The target is a DsbA family protein from an unclassified Streptomyces, and the sequence used here may be a single domain of it.

Target sequence: MSDSSPARPVVLDVWCELQCPDCRSALEDVRALRARYGDRLDVRLRHFPLEKHQHAYAAAQAAEEAYEQGQGWPYTEAVLARTEELAAQGEPLLLEIAGELGLDADEFDTVLIDGRHMLTVDADQAEGKAIGVTGTPTYVIGGERLDGGKSQQGLRERIEEIADRLLAAGGE

The binder is a 64-residue miniprotein of three helices joined by loops, with a loop-like stretch leading into the first helix.

Starting binder sequence: MSKEERRYFPYEDRKELDRIVKEIIEIAKKRGVSSKKIFEKFRKLRKPGVFPIQKLREFLERLQ

Predicted starting complex, target first:
């Protein structure tokens, strides 16, 4: 069957908080899922900043800017690799990481000043709360919520099972 | 449960959210005020765990 229309990707939402060590631990699975499925899986970062983490809200806004500049996941990974530094340094680290990745660090400073990503972060957090997210990371795929955290055992396999089922159904 | 208690903000509303944010930034620029402070004002008005796009539309209307 020759069909030039692209199939819709399967959506995986990941509610994540960039000062959260458990989200750092989950990155290996996210990286593997992205590598396995490519464009057939749309992994979406959904923001869930925790009030107890002083710089999580700014980091979420910075990650949104990185997505607009085409390097959302590399930026998110770089920030999560340095959560202790983020806690100690705050926004200067966010700009430093943008520069290290070759992004427009002056624009990162601008968007944190004008707050253009605040409502997007707030909308993600509100949706997370509405669907029962209580901690990070939390995954949603095919209507199923999967609670991550310290135990990742079996979680990637379950996500793959759901993704494969949805991709097979969409091909029919 | 009341009809006003939405439990989630669907991802499909992201494009309208982005449009309203851009309008608020333009309003702030024309008035010489901080758009961040305008966003903070809306943030304080909304209920925890609820982000109704209709309330944001009404907020924009009051700004204009």
């Amino acid at each position: 069957m020759s069909d030039s229309s692209p199939a819709r990707p399967v959506v995986l939402d990941v509610w994540c908080e960039l000062q959260c060590p458990d989200c750092r631990s989950a990155l290996e699975d996210v990286r593997a899922l992205r590598a396995r499925y490519g464009d057939r899986l749309d992994v979406r970062l959904r923001h869930f900043p925790l009030e107890k983490h002083q710089h999580a809200y700014a980091a979420a806004q910075a990650a949104e800017e990185a997505y607009e500049q085409g390097q959302g996941w590399p930026y998110t990974e770089a920030v999560l690799a340095r959560t202790e530094e983020l806690a100690a340094q705050g926004e200067p680290l966010l700009l430093e990481i943008a520069g290290e990745l070759g992004l427009d660090a002056d624009e990162f400073d601008t968007v944190l000043i004008d707050g253009r990503h605040m409502l997007t972060v707030d909308a993600d957090q509100a949706e997370g709360k509405a669907i029962g997210v209580t901690g990070t990371p939390t995954y949603v795929i095919g209507g199923e919520r999967l609670d991550g955290g310290k135990s990742q055992q079996g979680l990637r396999e379950r996500i793959e099972e759901i993704a494969d089922r949805l991709l097979a159904a969409g091909g029919e | 449960m009341s009809k006003e208690e939405r439990r989630y903000f669907p991802y499909e509303d992201r494009k309208e959210l982005d449009r309203i944010v851009k309008e608020i930034i333009e309003i702030a620029k024309k008035r010489g005020v901080s758009s961040k402070k305008i966003f903070e004002k809306f943030r304080k008005l909304r209920k925890p765990g609820v982000f109704p796009i209709q309330k944001l539309r009404e907020f924009l209307e009051r700004l204009q």

Both the structures and the verdicts on binding described here were computed; nothing was measured in a laboratory.

In its modelled pose, the starting binder lay mainly against the target's segment from L112 to A130, reaching also to R44, R46 and Y57. The target's L119 was the hub of the nonpolar contact, touched by L17 and V21 of the binder's helix 1, F39 and F42 of helix 2, F51 of the following loop, and L56 of helix 3. Charged and polar contacts surrounded it. The binder's R14 formed a salt bridge with the target's D124, although it also sat near the like-charged R46, and the binder's R43 formed one with D122. At the start of helix 2, the side chain of S35 hydrogen-bonded to the backbone of D114, while K36 met D114 backbone to backbone. Near the binder's N-terminus, Y8 rested on E127 and A130, F9 on A123, and Y11 on R44 and R46.

Each step below altered the template, meaning the best design so far. Replacements were carried forward only when the new design was predicted to bind better.

The first step combined K36R + E40L + F51Y. The takeaway was that predicted binding deteriorated severely. In the template, K36 held D114 and lay against G115 and M118, E40 only grazed M118, and F51 filled a nonpolar spot beside L119, D122 and A123. The variant could not be placed reliably on the target, so its new contacts are unknown. One plausible factor is the hydroxyl that tyrosine brought to the greasy surroundings of F51, but the three replacements cannot be separated. The template was unchanged.

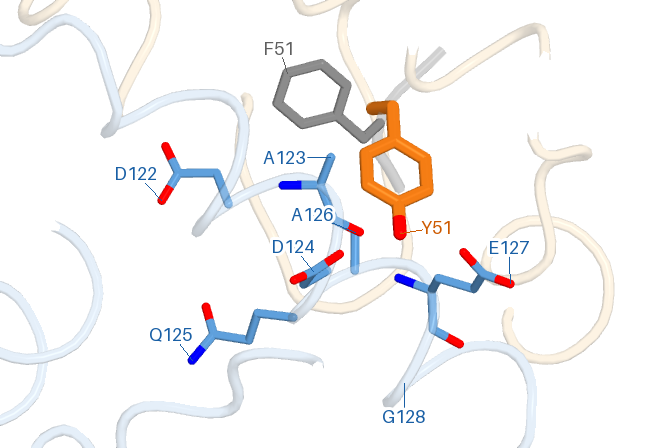
Close-up of F51Y laid onto the earlier pose, with the old side chain in gray, the new one in orange and target residues, including D122, A123 and E127, in blue. Dashes in these pictures mark polar contacts in a single prediction; the discussion ignores those that don't recur across predictions.

The next step paired Y8R + V21L. The variant's predicted binding to the target fell far below the template's. Y8, in the N-terminal loop, had been resting on E127 and A130; V21, in helix 1, had been touching R116 and L119. No dependable pose emerged for the variant. Arginine's positive charge might have been expected to suit E127, so charge at that contact does not account for the result, and neither replacement can be singled out. Neither was kept.

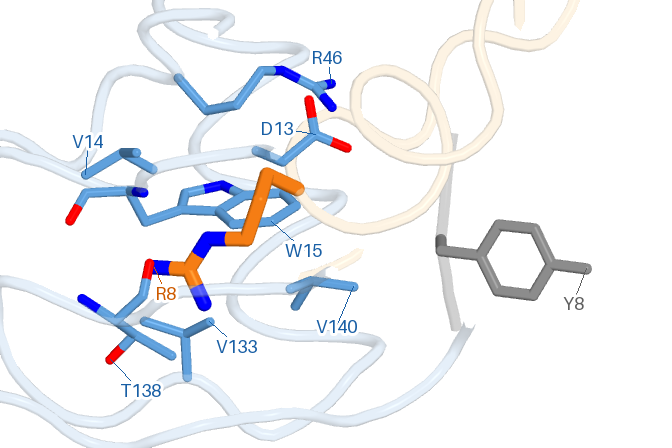
Close-up of Y8R laid onto the earlier pose, with target residues including W15, R46 and V133.

K29R + L45M came next. Carrying them, the binder was predicted to bind better than the template. K29 lies in helix 1 and L45 in helix 2, and neither had a steady contact with the target before or after the change. Both replacements were conservative, one keeping a positive charge and the other a nonpolar side chain. The contacts do not explain the gain, nor do they show which replacement mattered. Both entered the template.

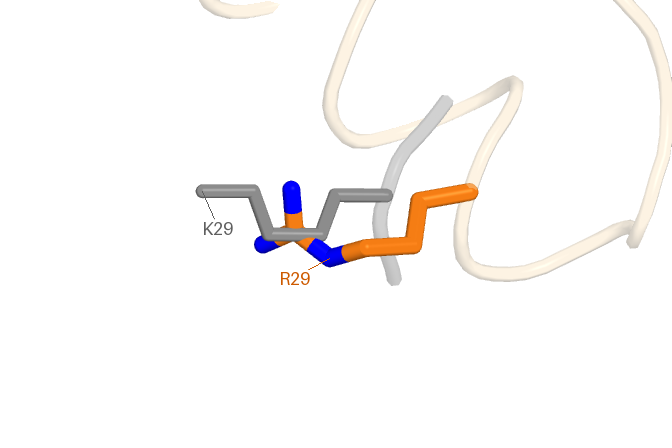
Close-up of K29R, with no target residue near enough to be drawn.

The following step tried Y8G + Q54E. Applied to this binder, the pair yielded what was predicted to be a looser binder of the target. In the current template, Y8 lay against R44. Glycine, having no side chain, left only faint contact with R46 and E127, and elsewhere K36 lost its contact with I113. Residue 54, in helix 3, touched nothing on the target in either form. The missing aromatic ring is a reasonable suspect, though Q54E was not tested apart from it. The template stayed as it was.

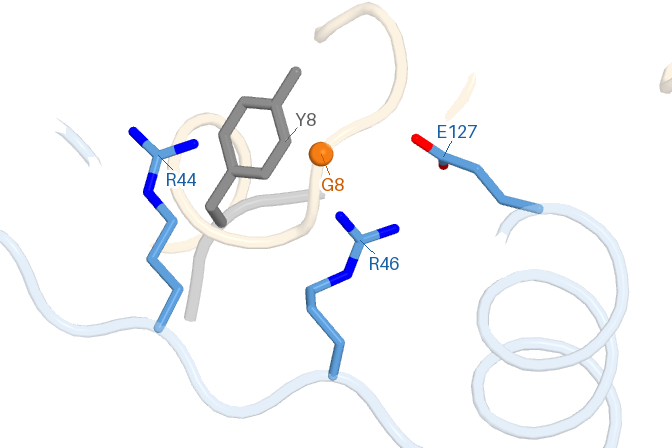
Close-up of Y8G, with target residues R44, R46 and E127.

P10S was then tried alone. The takeaway for this replacement was a large predicted loss of binding. P10 sits in the N-terminal loop between contact residues F9 and Y11, and itself only brushed E127. Serine lost even that, and the whole binder settled in a different pose. So slight a contact seems too little to explain so large an effect; more likely, proline's rigidity helped to hold the loop in shape. P10 was retained.

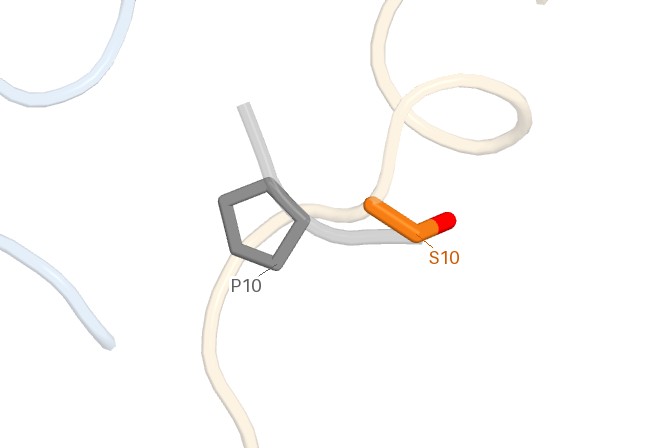
Close-up of P10S, with no target residue near enough to be drawn.

The next step joined R43I + L56M. The variant's binding to the target was predicted to be far weaker than the template's. R43, in helix 2, had bridged to D122, hydrogen-bonded to Y57 and lain against M118. Isoleucine kept nonpolar contact with M118 and gained L119, but it could make neither the salt bridge nor the hydrogen bond. Methionine at position 56 in helix 3 still touched L119. The pose shifted, and V21 lost its contact with L119. The loss of charge opposite D122 probably contributed, although the replacements came together. Neither was carried forward.

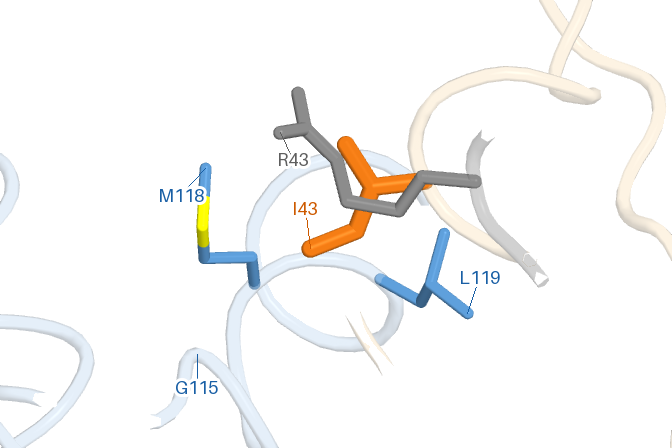
Close-up of R43I, with target residues G115, M118 and L119.

Three replacements followed: K15E + F39L + P52D. Carrying them, the binder was predicted to bind better than the template. Only position 39, in helix 2, faced the target. Its phenylalanine had touched G115, M118 and L119; leucine kept G115 and L119 but gave up M118, while nearby R43 gained contact with L119. K15, in helix 1, and P52, in the loop before helix 3, made no steady target contact in either form. Leucine's smaller side chain may have let R43 sit closer to L119, but the credit cannot be divided among the three. All were adopted.

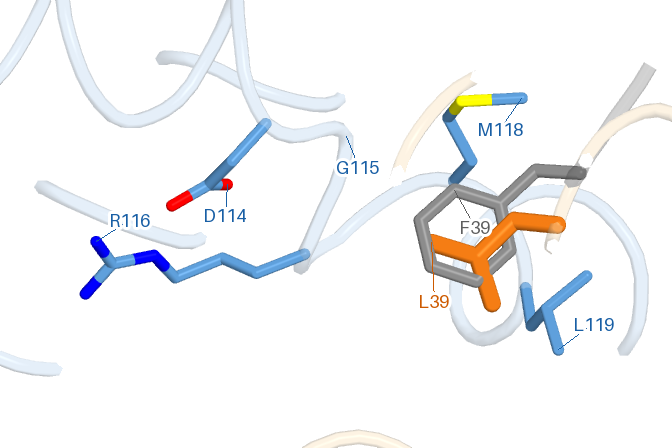
Close-up of F39L, with target residues including G115, M118 and L119.

The next combination was F9N + K36Y + F51S. Applied to this binder, it yielded what was predicted to be a much looser binder of the target. F9 had been resting on A123, K36 had been holding D114 and touching M118, and F51 had been covering L119, D122 and A123. The variant had no trustworthy pose from which to read replacements for these contacts. Two nonpolar aromatic side chains had become small polar ones, which probably suited the nonpolar parts of this surface poorly. How much each change cost remains unknown, and the template was left alone.

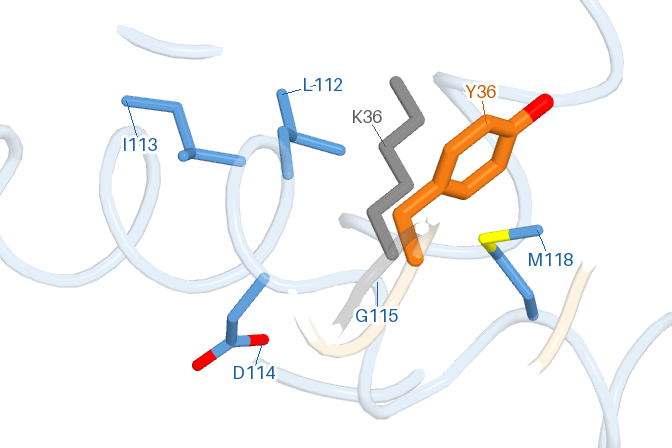
Close-up of K36Y laid onto the earlier pose, with target residues including I113, D114 and M118.

Y11R + L56N came next. The takeaway for the pair was that predicted binding deteriorated greatly. Y11, in the N-terminal loop, had been lying against R44 and R46, and L56 against L119. The modelling did not settle on a position for the variant. A plausible reason is that arginine brought a positive charge towards two target arginines, while asparagine put a polar group where leucine had met leucine. The step does not reveal which mattered more. Both original residues stayed.

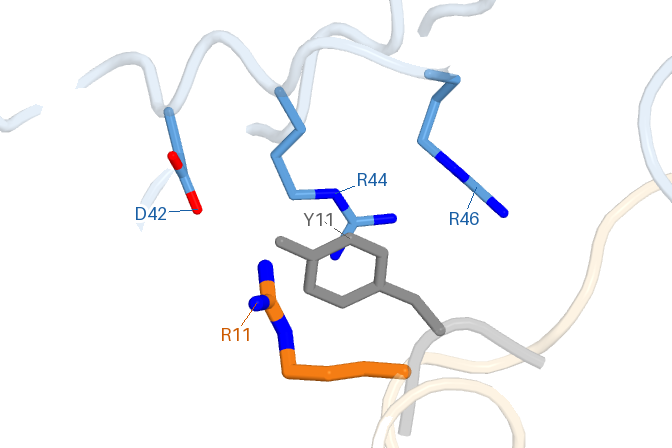
Close-up of Y11R laid onto the earlier pose, with target residues D42, R44 and R46.

The following step tested R14E + G49S. The variant's predicted binding to the target was far poorer than the template's. R14, near the start of helix 1, had formed salt bridges with E64 and D124 and lain on T120, despite having R46 close by. G49, in the loop after helix 2, only skimmed A126 and K129. No reliable pose was obtained. Glutamate would be expected to repel E64 and D124, and any attraction to R46 evidently did not rescue the design. The part played by G49S is unresolved. Neither replacement was kept.

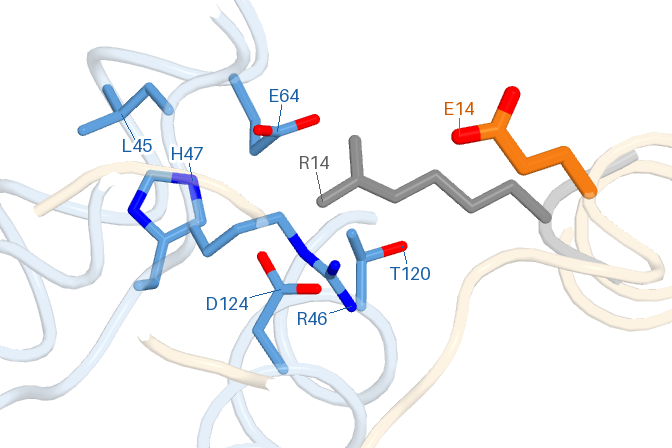
Close-up of R14E laid onto the earlier pose, with target residues including R46, E64 and D124.

K22R was tried alone. Carrying it, the binder was predicted to bind about as well as the template. K22, in helix 1, had no steady target contact; arginine formed a salt bridge with E68. That new contact brought no predicted advantage, perhaps because a salt bridge at an exposed site adds little. With no gain to carry forward, lysine remained.

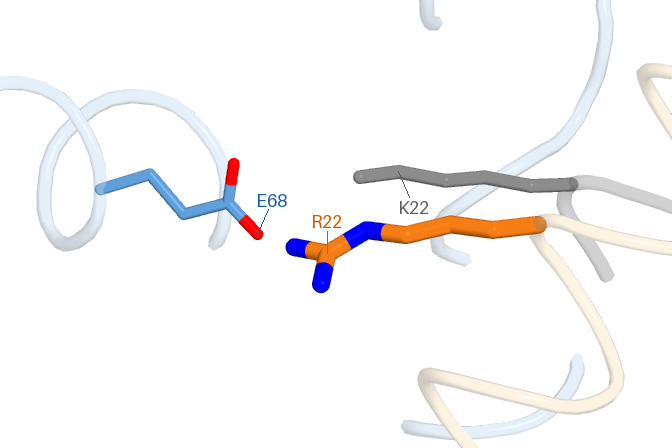
Close-up of K22R, with target residue E68.

The next step combined L17V + G49Y + F51W. Applied to this binder, the three yielded what was predicted to be a far looser binder of the target. L17, in helix 1, had touched L119 and T120, but the shorter valine merely grazed L119. At position 49, tyrosine reached D114, whereas tryptophan at position 51 lost all of phenylalanine's contacts with L119, D122 and A123. The binder had moved to a different pose. Added bulk in the loop may have displaced it, but the shared step cannot prove that. The template was unaltered.

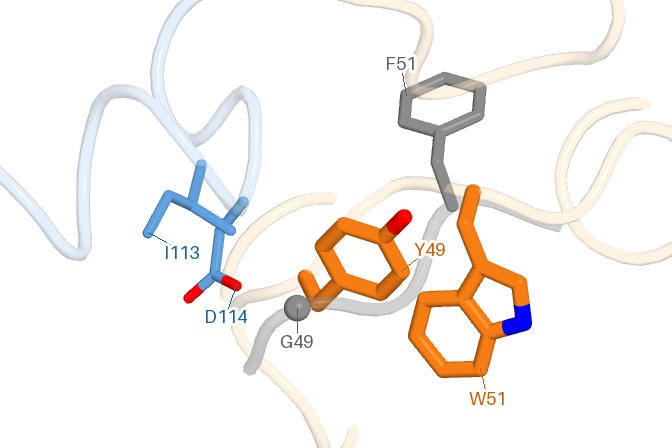
Close-up of F51W and G49Y, with target residues I113 and D114.

F9H + R43M followed. The takeaway for this pair was a steep predicted decline in binding. Histidine at position 9 left A123 for M118, and methionine at position 43 barely met R116, having lost the salt bridge with D122 and the hydrogen bond to Y57. The pose was different again. Methionine's lack of charge offers a likely reason, though the more polar histidine may also have contributed. Both F9 and R43 remained in the template.

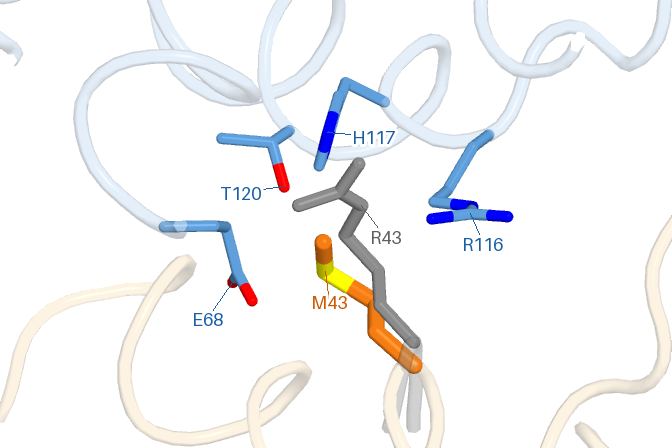
Close-up of R43M, with target residues including E68, R116 and T120.

R43Y then tested that helix 2 position by itself. The variant's predicted binding to the target was much weaker than the template's. Tyrosine did find partners: its side chain hydrogen-bonded to the backbone of R116 and to T120, and it lay against R116 and H117. But the salt bridge with D122 and the contacts with Y57, M118 and L119 were gone, and the pose had changed. Here the loss can be assigned to one replacement, and an uncharged side chain's inability to pair with D122 is a sensible explanation. Arginine stayed.

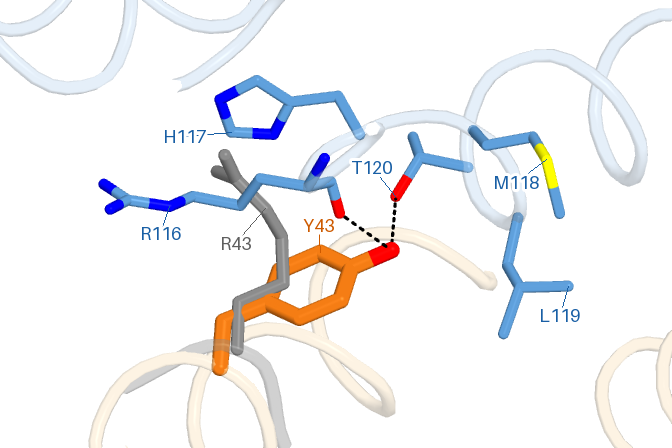
Close-up of R43Y, with target residues including R116, H117 and T120.

F9L was likewise tested alone. Carrying it, the binder was predicted to bind better than the template. Leucine itself touched A123 and E127 only lightly, but its neighbors gained: Y8 now lay on A126 and E127, and the backbone of Y11 hydrogen-bonded to E127. In exchange, R14 lost its salt bridge with E64, and L17 its contact with T120. The smaller nonpolar side chain may have given the loop room to settle. F9L joined the template.

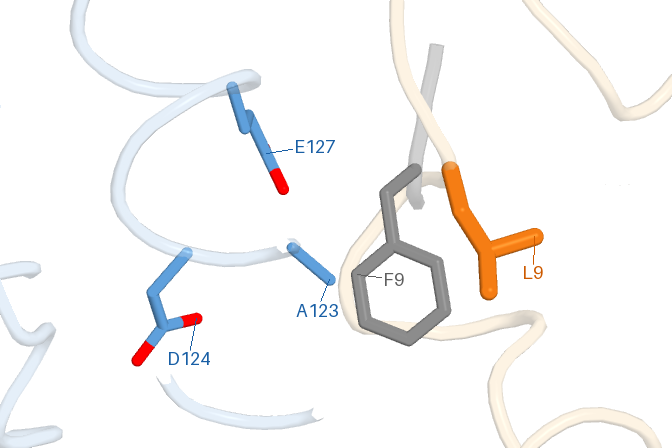
Close-up of F9L, with target residues A123, D124 and E127.

The next step was L56I. Applied to this binder, it yielded what was predicted to be a far looser binder of the target. L56 had been resting on L119 from helix 3. Isoleucine is equally nonpolar and similar in size, yet the variant could not be positioned with confidence. The difference in side-chain shape may matter here, but the contacts cannot confirm it. Leucine was kept.

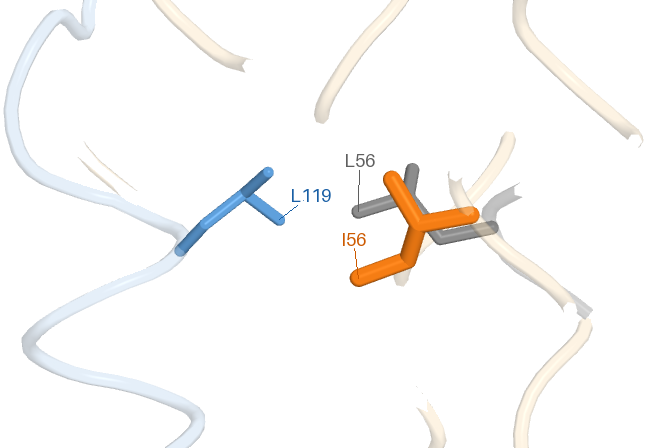
Close-up of L56I, with target residue L119.

The best design overall was therefore the one that accumulated K29R, L45M, K15E, F39L, P52D and F9L. It was predicted to bind far better than the starting binder.

Final binder sequence: MSKEERRYLPYEDREELDRIVKEIIEIARKRGVSSKKILEKFRKMRKPGVFDIQKLREFLERLQ

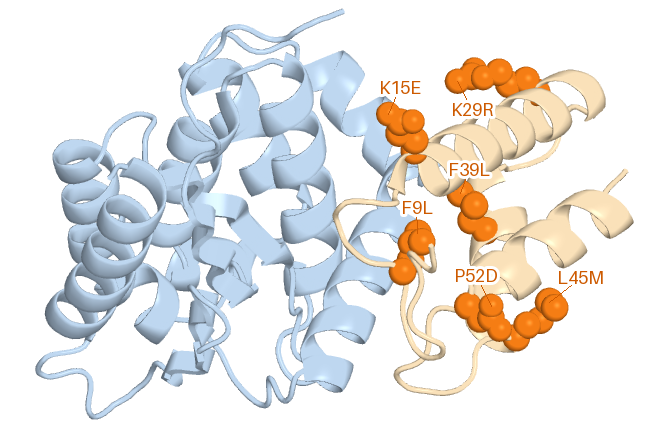
The whole final complex, with the target in pale blue, the binder in pale orange and the side chains that differ from the start as orange spheres.

The predictions favor a binder that covers the target's L119 with nonpolar side chains, here L17, V21, L39, F42, F51 and L56. Leucine at position 56 has the clearest support, since isoleucine alone was costly. Leucine at 39 arrived with a gain but shared its step. Phenylalanine at 51 looks preferable to tyrosine, serine or tryptophan, though each of those was tried in company.

Around that center, charge should be matched. R43 is best supported: arginine paired with D122 and Y57, and all three uncharged replacements accompanied large predicted losses, tyrosine doing so alone. A positive R14 suits D124, and Y11 appears better than another arginine beside R44 and R46, but both lessons come from paired replacements. K36 is also worth preserving, with the same reservation.

In the N-terminal loop, the predictions favor keeping P10 and using a compact nonpolar leucine at position 9. An aromatic residue at 8 seems useful, less certainly. What to avoid is losing charge opposite D122, placing like charges together, or disturbing the loops that position these contacts. A new contact is not enough by itself: K22R gained a salt bridge without a predicted benefit, and R43Y gained hydrogen bonds while losing the pose that mattered.